User: A loop asparagine, set between a short helix and a proline, stands out in this site on the target, dihydroneopterin aldolase from Pseudomonadota. How does the starting minibinder meet it?

Target sequence: MADLQIIRIEDAKALVRVGVPEPERANPQEVRISVTMALANPPAYPEHDRIGATVDYDRILHFIRDDLGAPAHLIETLADRVAGHCLSLSERARWVEVTVKKPSVLSGDGLVSVSIRRER

Starting binder sequence: NNSGLSDKELMRRIFIYLKRALFSEGEEHKENIRRAREAAEHIKDPEYKAYALKNTRNVEASQ

Computed backbone of the complex, before any changes:
């Protein structure tokens, strides 16, 4: 298999309206979103040291912060919105994995998270 | 002033305050947390209020 470039964003903060119960979904809650994105055919970066040779991860962070869209019932829906955005940023994107973590304030149980991997 | 506002209006204010708090530090963070908590205390529906207060605590703890 040919070379891959991996871009990883870890635990980006987002304020979202998500949940199956309407009172939960109506209220803003913090989530953490991680992205792992695989890009095919990385160039020789010493000769291609410019933003146009890669994916600008600030475009992903901006989407996570400001553009996640309408309230959703499921954190899976949020993960898929992020995955679709990431795949749209470059034809070199081969796959992306998005993890959404809900806040740690859980009654006696561990952190809840969901990961979705989307391939081109 | 939070008196006389609907729960929907209060939740809109809370969104603004919590977003500012999440992406700020120091006194700006603390002031926006205070404002979010105050707005949440005025929510009339107890289930919406409980979520708003919980979410405010989570953003506060993230700093």
């Amino acid at each position: 298999m040919a070379d891959l470039q991996i871009i990883r964003i870890e635990d980006a903060k987002a304020l979202v309206r998500v949940g199956v119960p309407e009172p939960e979904r109506a209220n803003p809650q913090e989530v953490r979103i991680s992205v792992t994105m695989a890009l095919a055919n990385p160039p020789a970066y010493p000769e291609h040291d410019r933003i146009g040779a890669t994916v600008d991860y600030d475009r992903i962070l901006h989407f996570i912060r400001d553009d996640l869209g309408a309230p959703a019932h499921l954190i899976e829906t949020l993960a898929d919105r992020v995955a679709g955005h990431c795949l749209s940023l470059s034809e070199r994107a081969r796959w992306v994995e998005v993890t959404v973590k809900k806040p740690s304030v859980l009654s006696g149980d561990g952190l809840v998270s969901v990961s979705i991997r989307r391939e081109r | 002033n939070n008196s006389g506002l609907s729960d929907k209006e209060l939740m809109r204010r809370i969104f603004i305050y919590l977003k500012r708090a999440l992406f700020s530090e120091g006194e700006e963070h603390k002031e926006n947390i205070r404002r979010a908590r105050e707005a949440a205390e005025h929510i009339k529906d107890p289930e919406y209020k409980a979520y708003a207060l919980k979410n405010t605590r989570n953003v506060e703890a993230s700093q």

Advisor: That residue is target Asn27, touched by binder Met11, Tyr48 and Tyr51. The binder's first helix also covers target Lys13 to Leu15 and reaches Arg65 and Asp66, while its third helix runs along the target from Glu22 to Glu30. Every structure and change in binding here is computed, and none is confirmed by measurement.

User: The first step combines F15Q, K19Y and Y48H. Binder Phe15 rests on target Leu15 and Pro28, binder Lys19 bonds to target Arg65 and Asp66, and binder Tyr48 engages target Glu22, Pro23, Ala26 and Asn27. Which direction does binding move?

Advisor: Sharply downward, in the prediction. No reliable bound arrangement emerges, and no single substitution can be blamed. The start remains the working design, on which the next step builds.

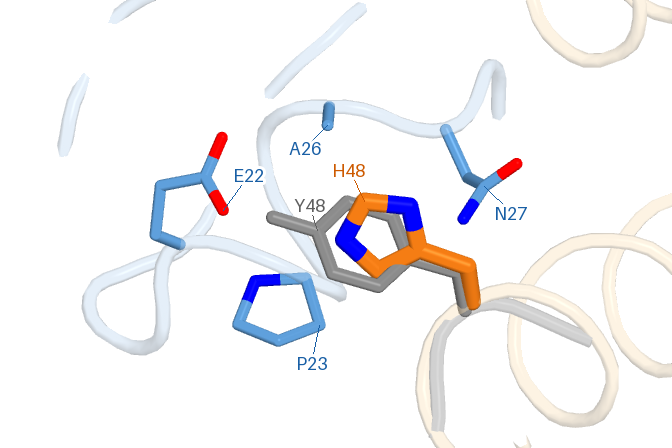
Y48H is overlaid on the earlier pose, with the old side chain gray, the new one orange and target Glu22, Pro23, Ala26 and Asn27 blue. These views use one predicted model apiece and draw its polar contacts as dashes; the discussion ignores those that don't recur across predictions.

User: What is the impact of F15E alone, replacing the ring that lies against target Leu15 and Pro28?

Advisor: Predicted binding strength increases. The glutamate leaves target Leu15, keeps Pro28 and forms a salt bridge with Arg17, a charge pairing that probably explains the gain. Binder Asn55 adds a hydrogen bond to the target's Asn27 backbone, while binder Lys19 loses its bond to target Arg65. F15E is carried forward.

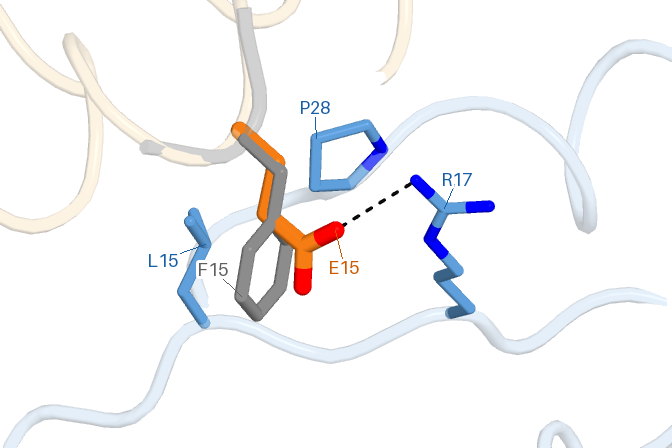
F15E is shown with target Leu15, Arg17 and Pro28.

User: Binder Asn55 now hydrogen-bonds to the target backbone at Asn27 and Pro28 and touches Gln29. Should N55I be avoided?

Advisor: Yes, predicted binding drops steeply. Isoleucine touches target Asn27 and Gln29, but its side chain cannot hydrogen-bond, and binder Tyr48 and Tyr51 lose their contacts with that asparagine. The loop's backbone appears to need a polar partner, so binder Asn55 stays.

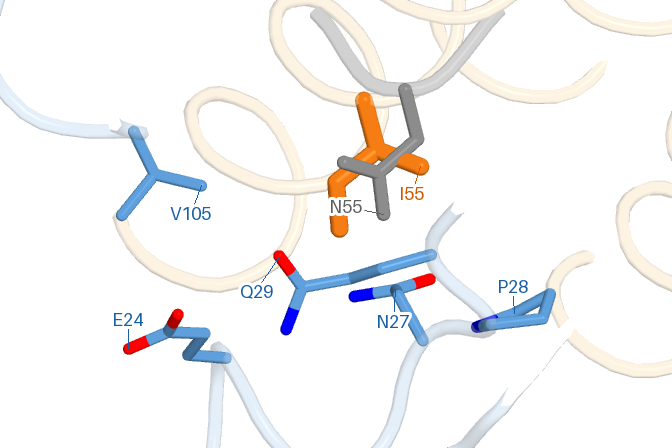
N55I is shown with target Asn27, Pro28 and Gln29.

User: Binder Arg12 only grazes target Arg17. Would R12E compromise the hold?

Advisor: Unlikely; the hold is predicted to tighten. Glutamate also makes little contact, so no new bond explains this. Replacing a positive charge with a negative one near target Arg17 plausibly eases repulsion. R12E joins the working design.

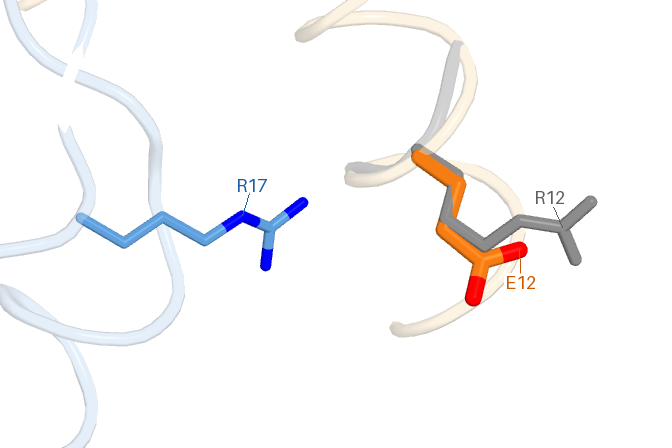
R12E is shown with target Arg17.

User: Binder Arg57 has no consistent contact with the target. Which way does binding move with R57A?

Advisor: Nowhere; it stays about flat in the prediction. Alanine finds no partner either, and the working design keeps arginine.

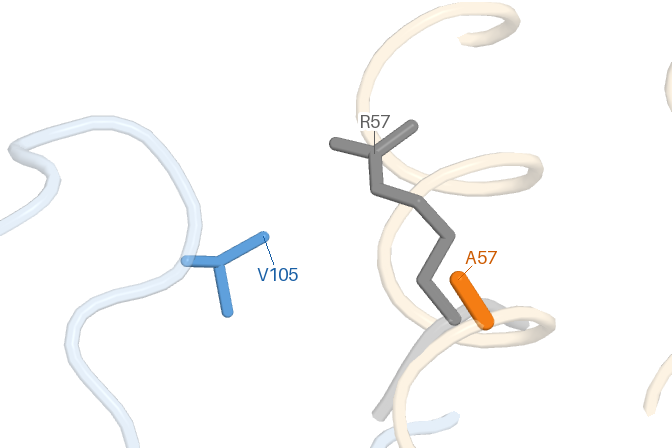
R57A is shown with target Val105.

User: Binder Tyr51 lies across target Pro23, Glu24 and Asn27. What does Y51E do to binding strength?

Advisor: Computed strength decreases greatly, and the binder can no longer be placed with confidence. Removing a broad packing surface while putting a negative charge near target Glu24 is a likely cause. The tyrosine stays.

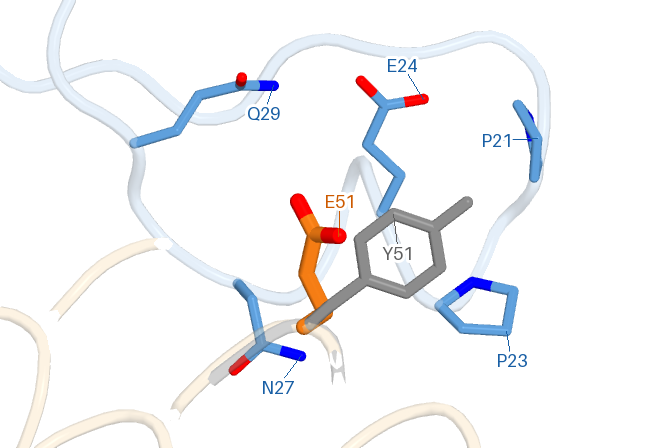
Y51E is overlaid on the earlier pose beside target Pro23, Glu24 and Asn27.

User: Binder Val59 just brushes target Leu15 and Glu30. Is V59H one to adopt or avoid?

Advisor: Avoid it, as predicted binding falls a long way. Histidine packs against these residues and hydrogen-bonds to target Glu30, but binder Asn55 loses its packing on target Pro28, and binder Ser62 its bond to target Arg32. The larger side chain may unseat its neighbours.

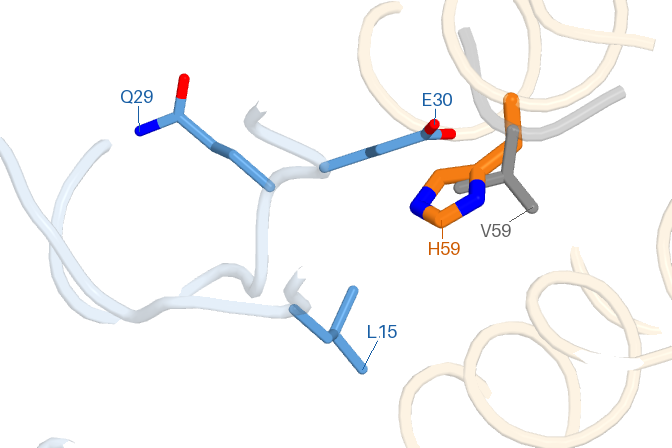
V59H is shown with target Leu15, Gln29 and Glu30.

User: Back at binder Tyr51, over target Pro23, Glu24 and Asn27, would Y51R compromise the hold?

Advisor: Yes, the modelled hold weakens. Arginine reaches target Glu24 and Asn27 but leaves Pro23. Binder Met11 gains a backbone bond to target Arg17, while binder Asn55 and Ser62 lose bonds to target Asn27 and Arg32 respectively. Uncovering the proline may be part of the cost, and the working design is unchanged.

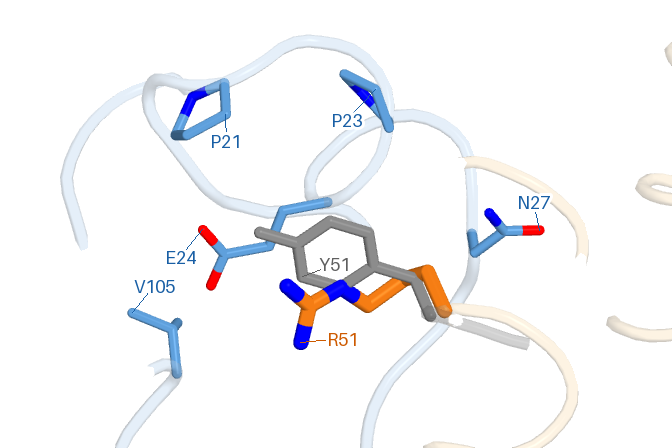
Y51R is shown with target Pro23, Glu24 and Asn27.

User: Next come M11L, E12D and E15W together. Binder Met11 touches target Ala26 and Asn27, binder Glu12 skims target Arg17, and binder Glu15 pairs with that arginine and meets target Pro28. Where does binding go?

Advisor: Upward, by prediction. Binder Leu11 keeps the methionine's contacts, Asp12 takes over the salt bridge, and Trp15 spreads across target Leu15, Val16, Arg17 and Pro28. Binder Ile14, Lys19 and Ala52 gain contacts with target Pro28, Leu15 and Asn27 respectively, though binder Asn55 loses its bond to target Asn27.

Moving the charge pairing to binder position 12 seems to free position 15 for a large ring, but no substitution can take the credit alone. All three enter the working design.

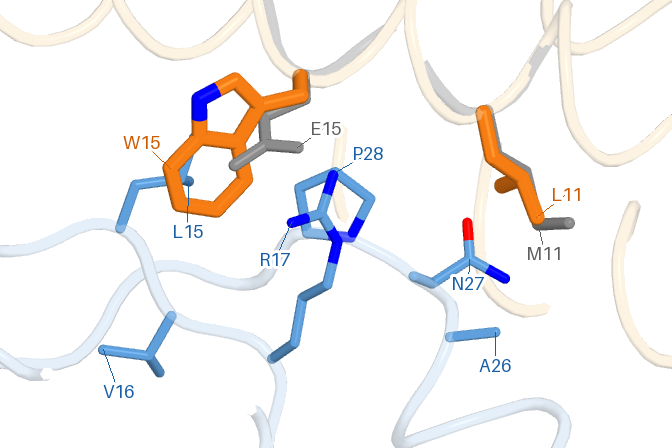
E15W and M11L are shown with target Leu15, Val16, Arg17, Ala26, Asn27 and Pro28.

User: Binder Tyr51 still covers target Pro23, Glu24 and Asn27. What is the impact of Y51R in this design?

Advisor: Predicted binding strength is essentially unaffected. This time arginine keeps all those contacts, including target Pro23, which may be why the same substitution fares differently in new surroundings. With nothing gained, tyrosine stays.

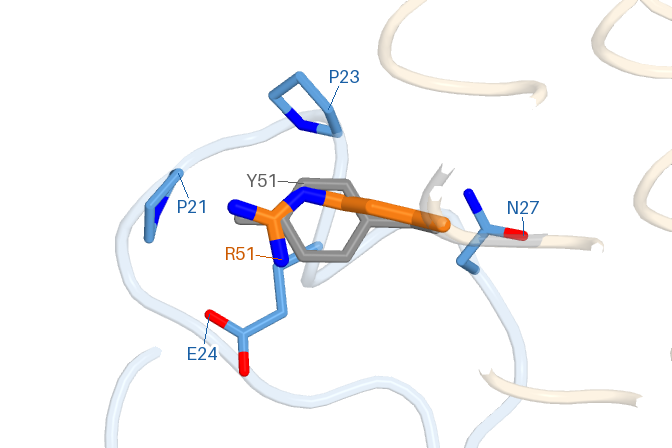
Y51R is shown beside target Pro21, Pro23, Glu24 and Asn27.

User: Binder Val59 now only grazes target Glu30. Should V59R be avoided?

Advisor: Yes, computed binding drops. Arginine finds no stable partner, and binder Asp12, Ala52 and Asn55 lose contacts with target Arg17, Asn27 and Pro28 respectively. As with histidine, a bulky polar side chain seems to disturb the wider fit.

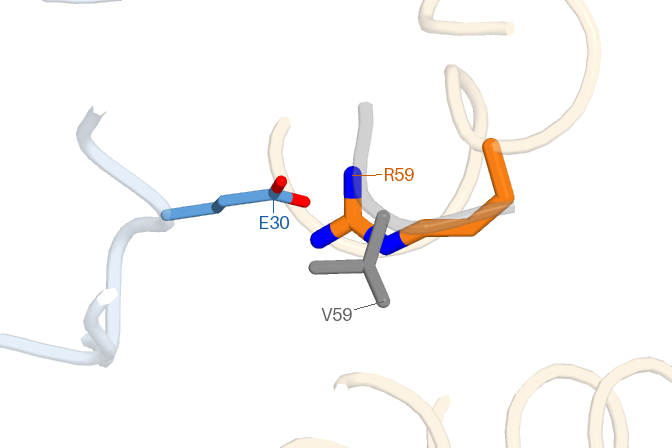
V59R is shown with target Glu30.

User: Binder Ala52 hydrogen-bonds through its backbone to target Asn27. Would A52L loosen the hold or tighten it?

Advisor: It is expected to loosen it. Leucine presses against target Asn27 and Pro28, but the backbone bond goes, as do the binder's Asp12 salt bridge and some packing by its Leu11 and Ile14. There is probably too little room beside the loop, and alanine is retained.

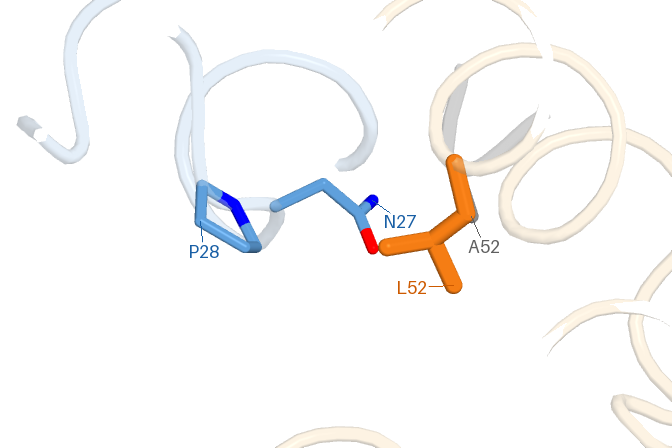
A52L is shown with target Asn27 and Pro28.

User: Binder Lys19 touches target Leu15, bonds to the Arg65 backbone and forms a salt bridge with Asp66. Which direction does K19L take binding?

Advisor: Downward, in the prediction. Leucine keeps only the packing on target Leu15, and binder Arg57 and Ser62 lose contacts with target Leu106 and Arg32. The lysine's polar tip appears to matter, and it stays.

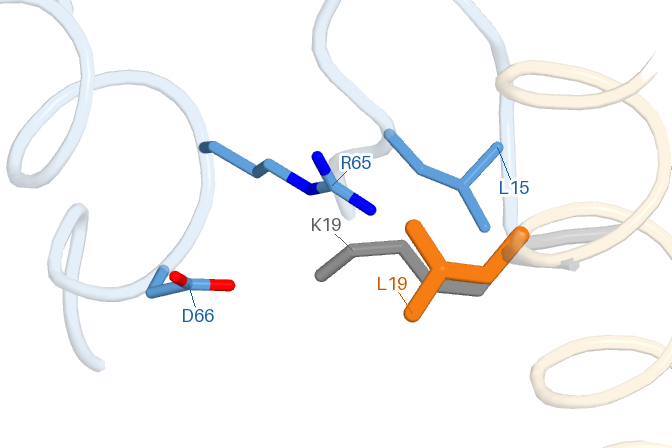
K19L is shown with target Leu15, Arg65 and Asp66.

User: Consider K19Y, F23W and Y51L together. Binder Lys19 has those same partners, binder Phe23 leans on target Lys13 and Arg65, and binder Tyr51 on target Pro23, Glu24 and Asn27. What is the impact?

Advisor: Modelled binding strength is about the same. Binder Tyr19 meets target Arg65 and hydrogen-bonds to Asp66, while binder Trp23 and Leu51 keep their predecessors' partners. Contacts with target Ala14 and Leu106 lapse elsewhere. Each replacement may do enough of the old job, though gains and losses could also cancel. None is carried forward.

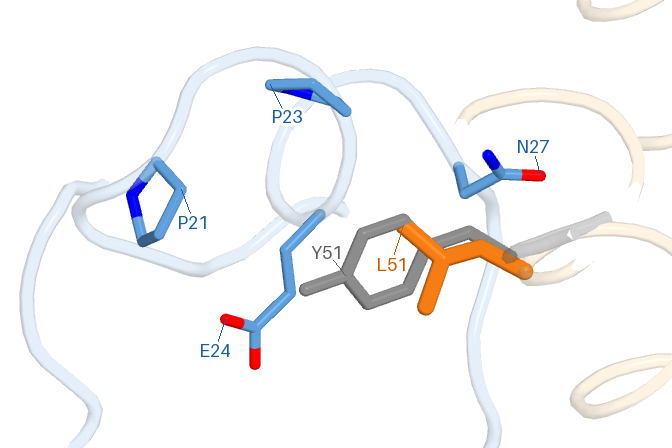
Y51L is shown with target Pro23, Glu24 and Asn27.

User: Binder Ser62 hydrogen-bonds to target Glu30 and Arg32. Should S62N be avoided?

Advisor: Not necessarily; it is predicted to be neutral. Asparagine bonds to and rests against target Glu30, and a backbone hydrogen bond links it to target Arg32. Either small polar residue seems to serve, and serine stays.

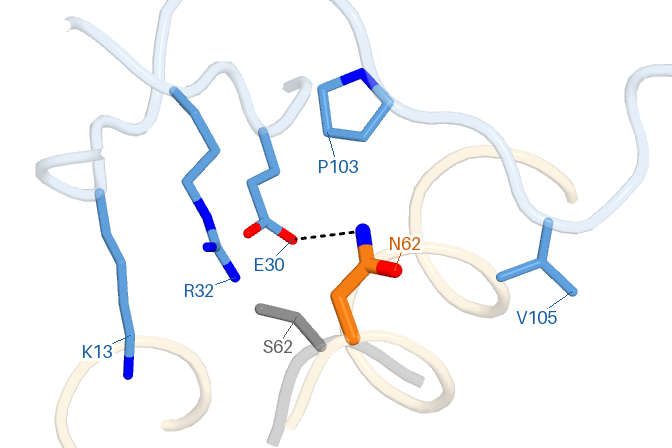
S62N is shown with target Lys13, Glu30 and Arg32.

User: In the current working design, binder Arg57 touches target Leu106. Would R57S compromise the hold?

Advisor: Unlikely; the computed hold stays much the same. Serine gives up that contact, which, together with the earlier alanine result, suggests the position contributes little. The substitution is not kept.

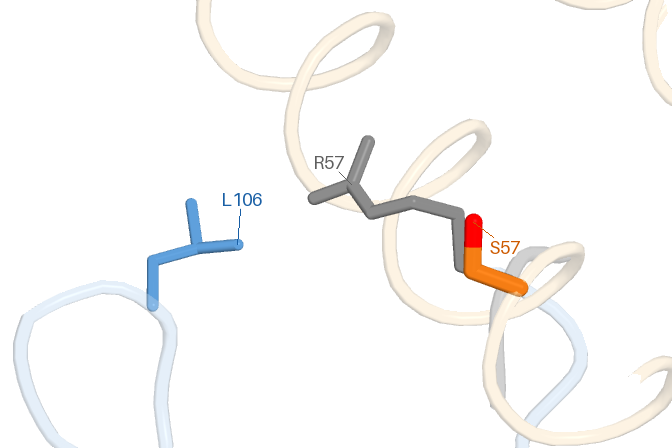
R57S is shown with target Leu106.

User: Which way does binding move with V59I, where the binder's valine scarcely reaches target Glu30?

Advisor: It stays level in the prediction. Isoleucine packs against target Glu30, while contacts with target Ala26, Arg17 and Arg32 slip elsewhere. A modest aliphatic side chain seems tolerated, though the contacts alone do not explain why these losses cost so little. Valine remains.

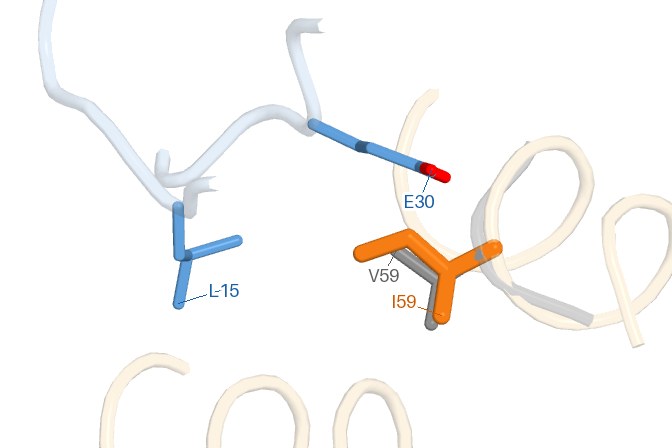
V59I is shown with target Leu15 and Glu30.

User: Take W15V, L22M and A52L. Binder Trp15 covers target Leu15 to Arg17 and Pro28, binder Leu22 meets target Lys13, Ala14 and Glu30, and binder Ala52 bonds to target Asn27. What happens to binding strength?

Advisor: It is predicted to decrease. Binder Val15 reaches only target Pro28, binder Met22 keeps the leucine's contacts and adds target Leu15, and binder Leu52 touches target Asn27 without the bond. The binder's Leu11 packing and Asp12 salt bridge vanish, despite some gains along its third helix. Losing the ring may hurt, but A52L is unfavorable alone, so the other two cannot be judged. The set is dropped.

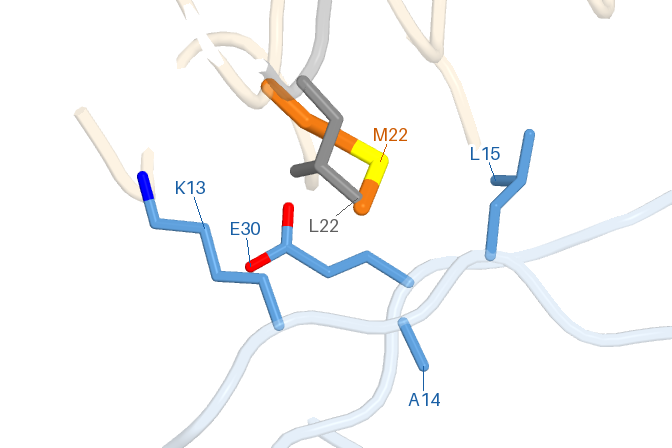
L22M is shown with target Lys13, Ala14, Leu15 and Glu30.

User: Now K19L, Y48I and N55V. Binder Lys19 engages target Leu15, Arg65 and Asp66, binder Tyr48 meets target Glu22, Pro23, Ala26 and Asn27, and binder Asn55 meets target Pro28 and Gln29. Should this combination be avoided?

Advisor: Yes, predicted binding drops severely, leaving no dependable pose to inspect. All three replacements remove hydrogen-bonding groups, a plausible cause, although their shares cannot be separated. The working design stands.

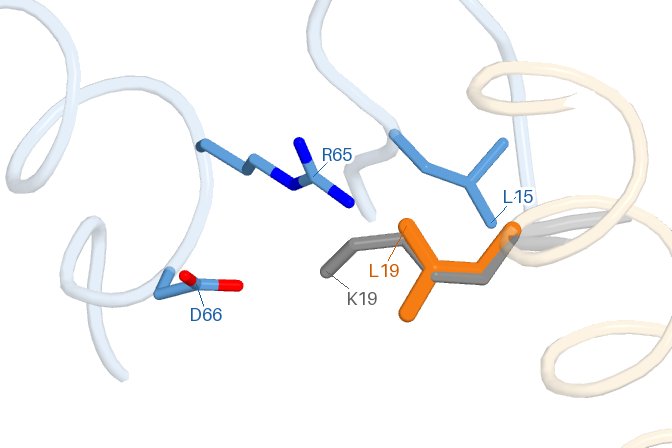
K19L is overlaid on the earlier pose beside target Leu15, Arg65 and Asp66.

User: Which design ranks highest overall?

Advisor: The one that differs from the start by M11L, R12D and F15W. It is predicted to bind far better than the start, with a confidently modelled interface.

Final binder sequence: NNSGLSDKELLDRIWIYLKRALFSEGEEHKENIRRAREAAEHIKDPEYKAYALKNTRNVEASQ

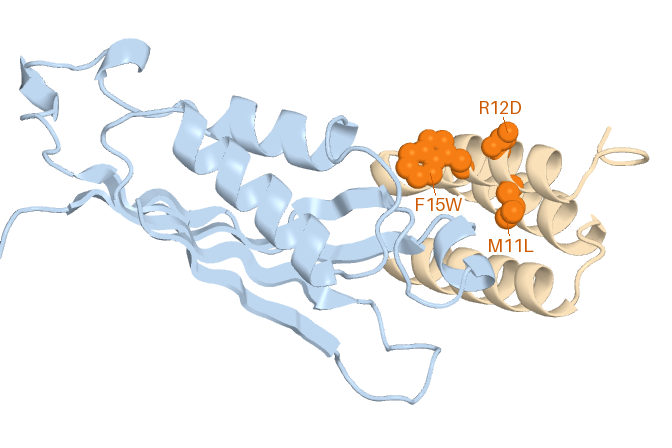
The whole final complex shows the target in pale blue and the binder in pale orange, with side chains that differ from the start as orange spheres.

User: What does this target want from a binder?

Advisor: On the binder's first helix, the predictions favor an acidic residue near target Arg17, with the best design combining Asp12, a broad aromatic Trp15 and Leu11. Binder position 19 appears to want a hydrogen-bond donor that reaches target Asp66. Hydrophobic binder Leu18, Leu22 and Phe23 cover the target strand from Lys13 to Leu15, though none is varied alone.

On the third helix, they favor keeping binder Tyr48 against target Glu22 and Pro23, although it changes only in combinations. They also favor a side chain at binder position 51 that covers target Pro23, a small residue at 52, asparagine at 55 to bond with the target loop's backbone, valine or isoleucine at 59, and a small polar residue at 62. Binder position 57 looks permissive.

In the binder, the predictions argue against arginine at 12, glutamate at 51, extra bulk at 52, large polar residues at 59, and purely hydrophobic replacements at 19 or 55. A new local contact can come at the cost of others, so each substitution is best judged across the whole interface.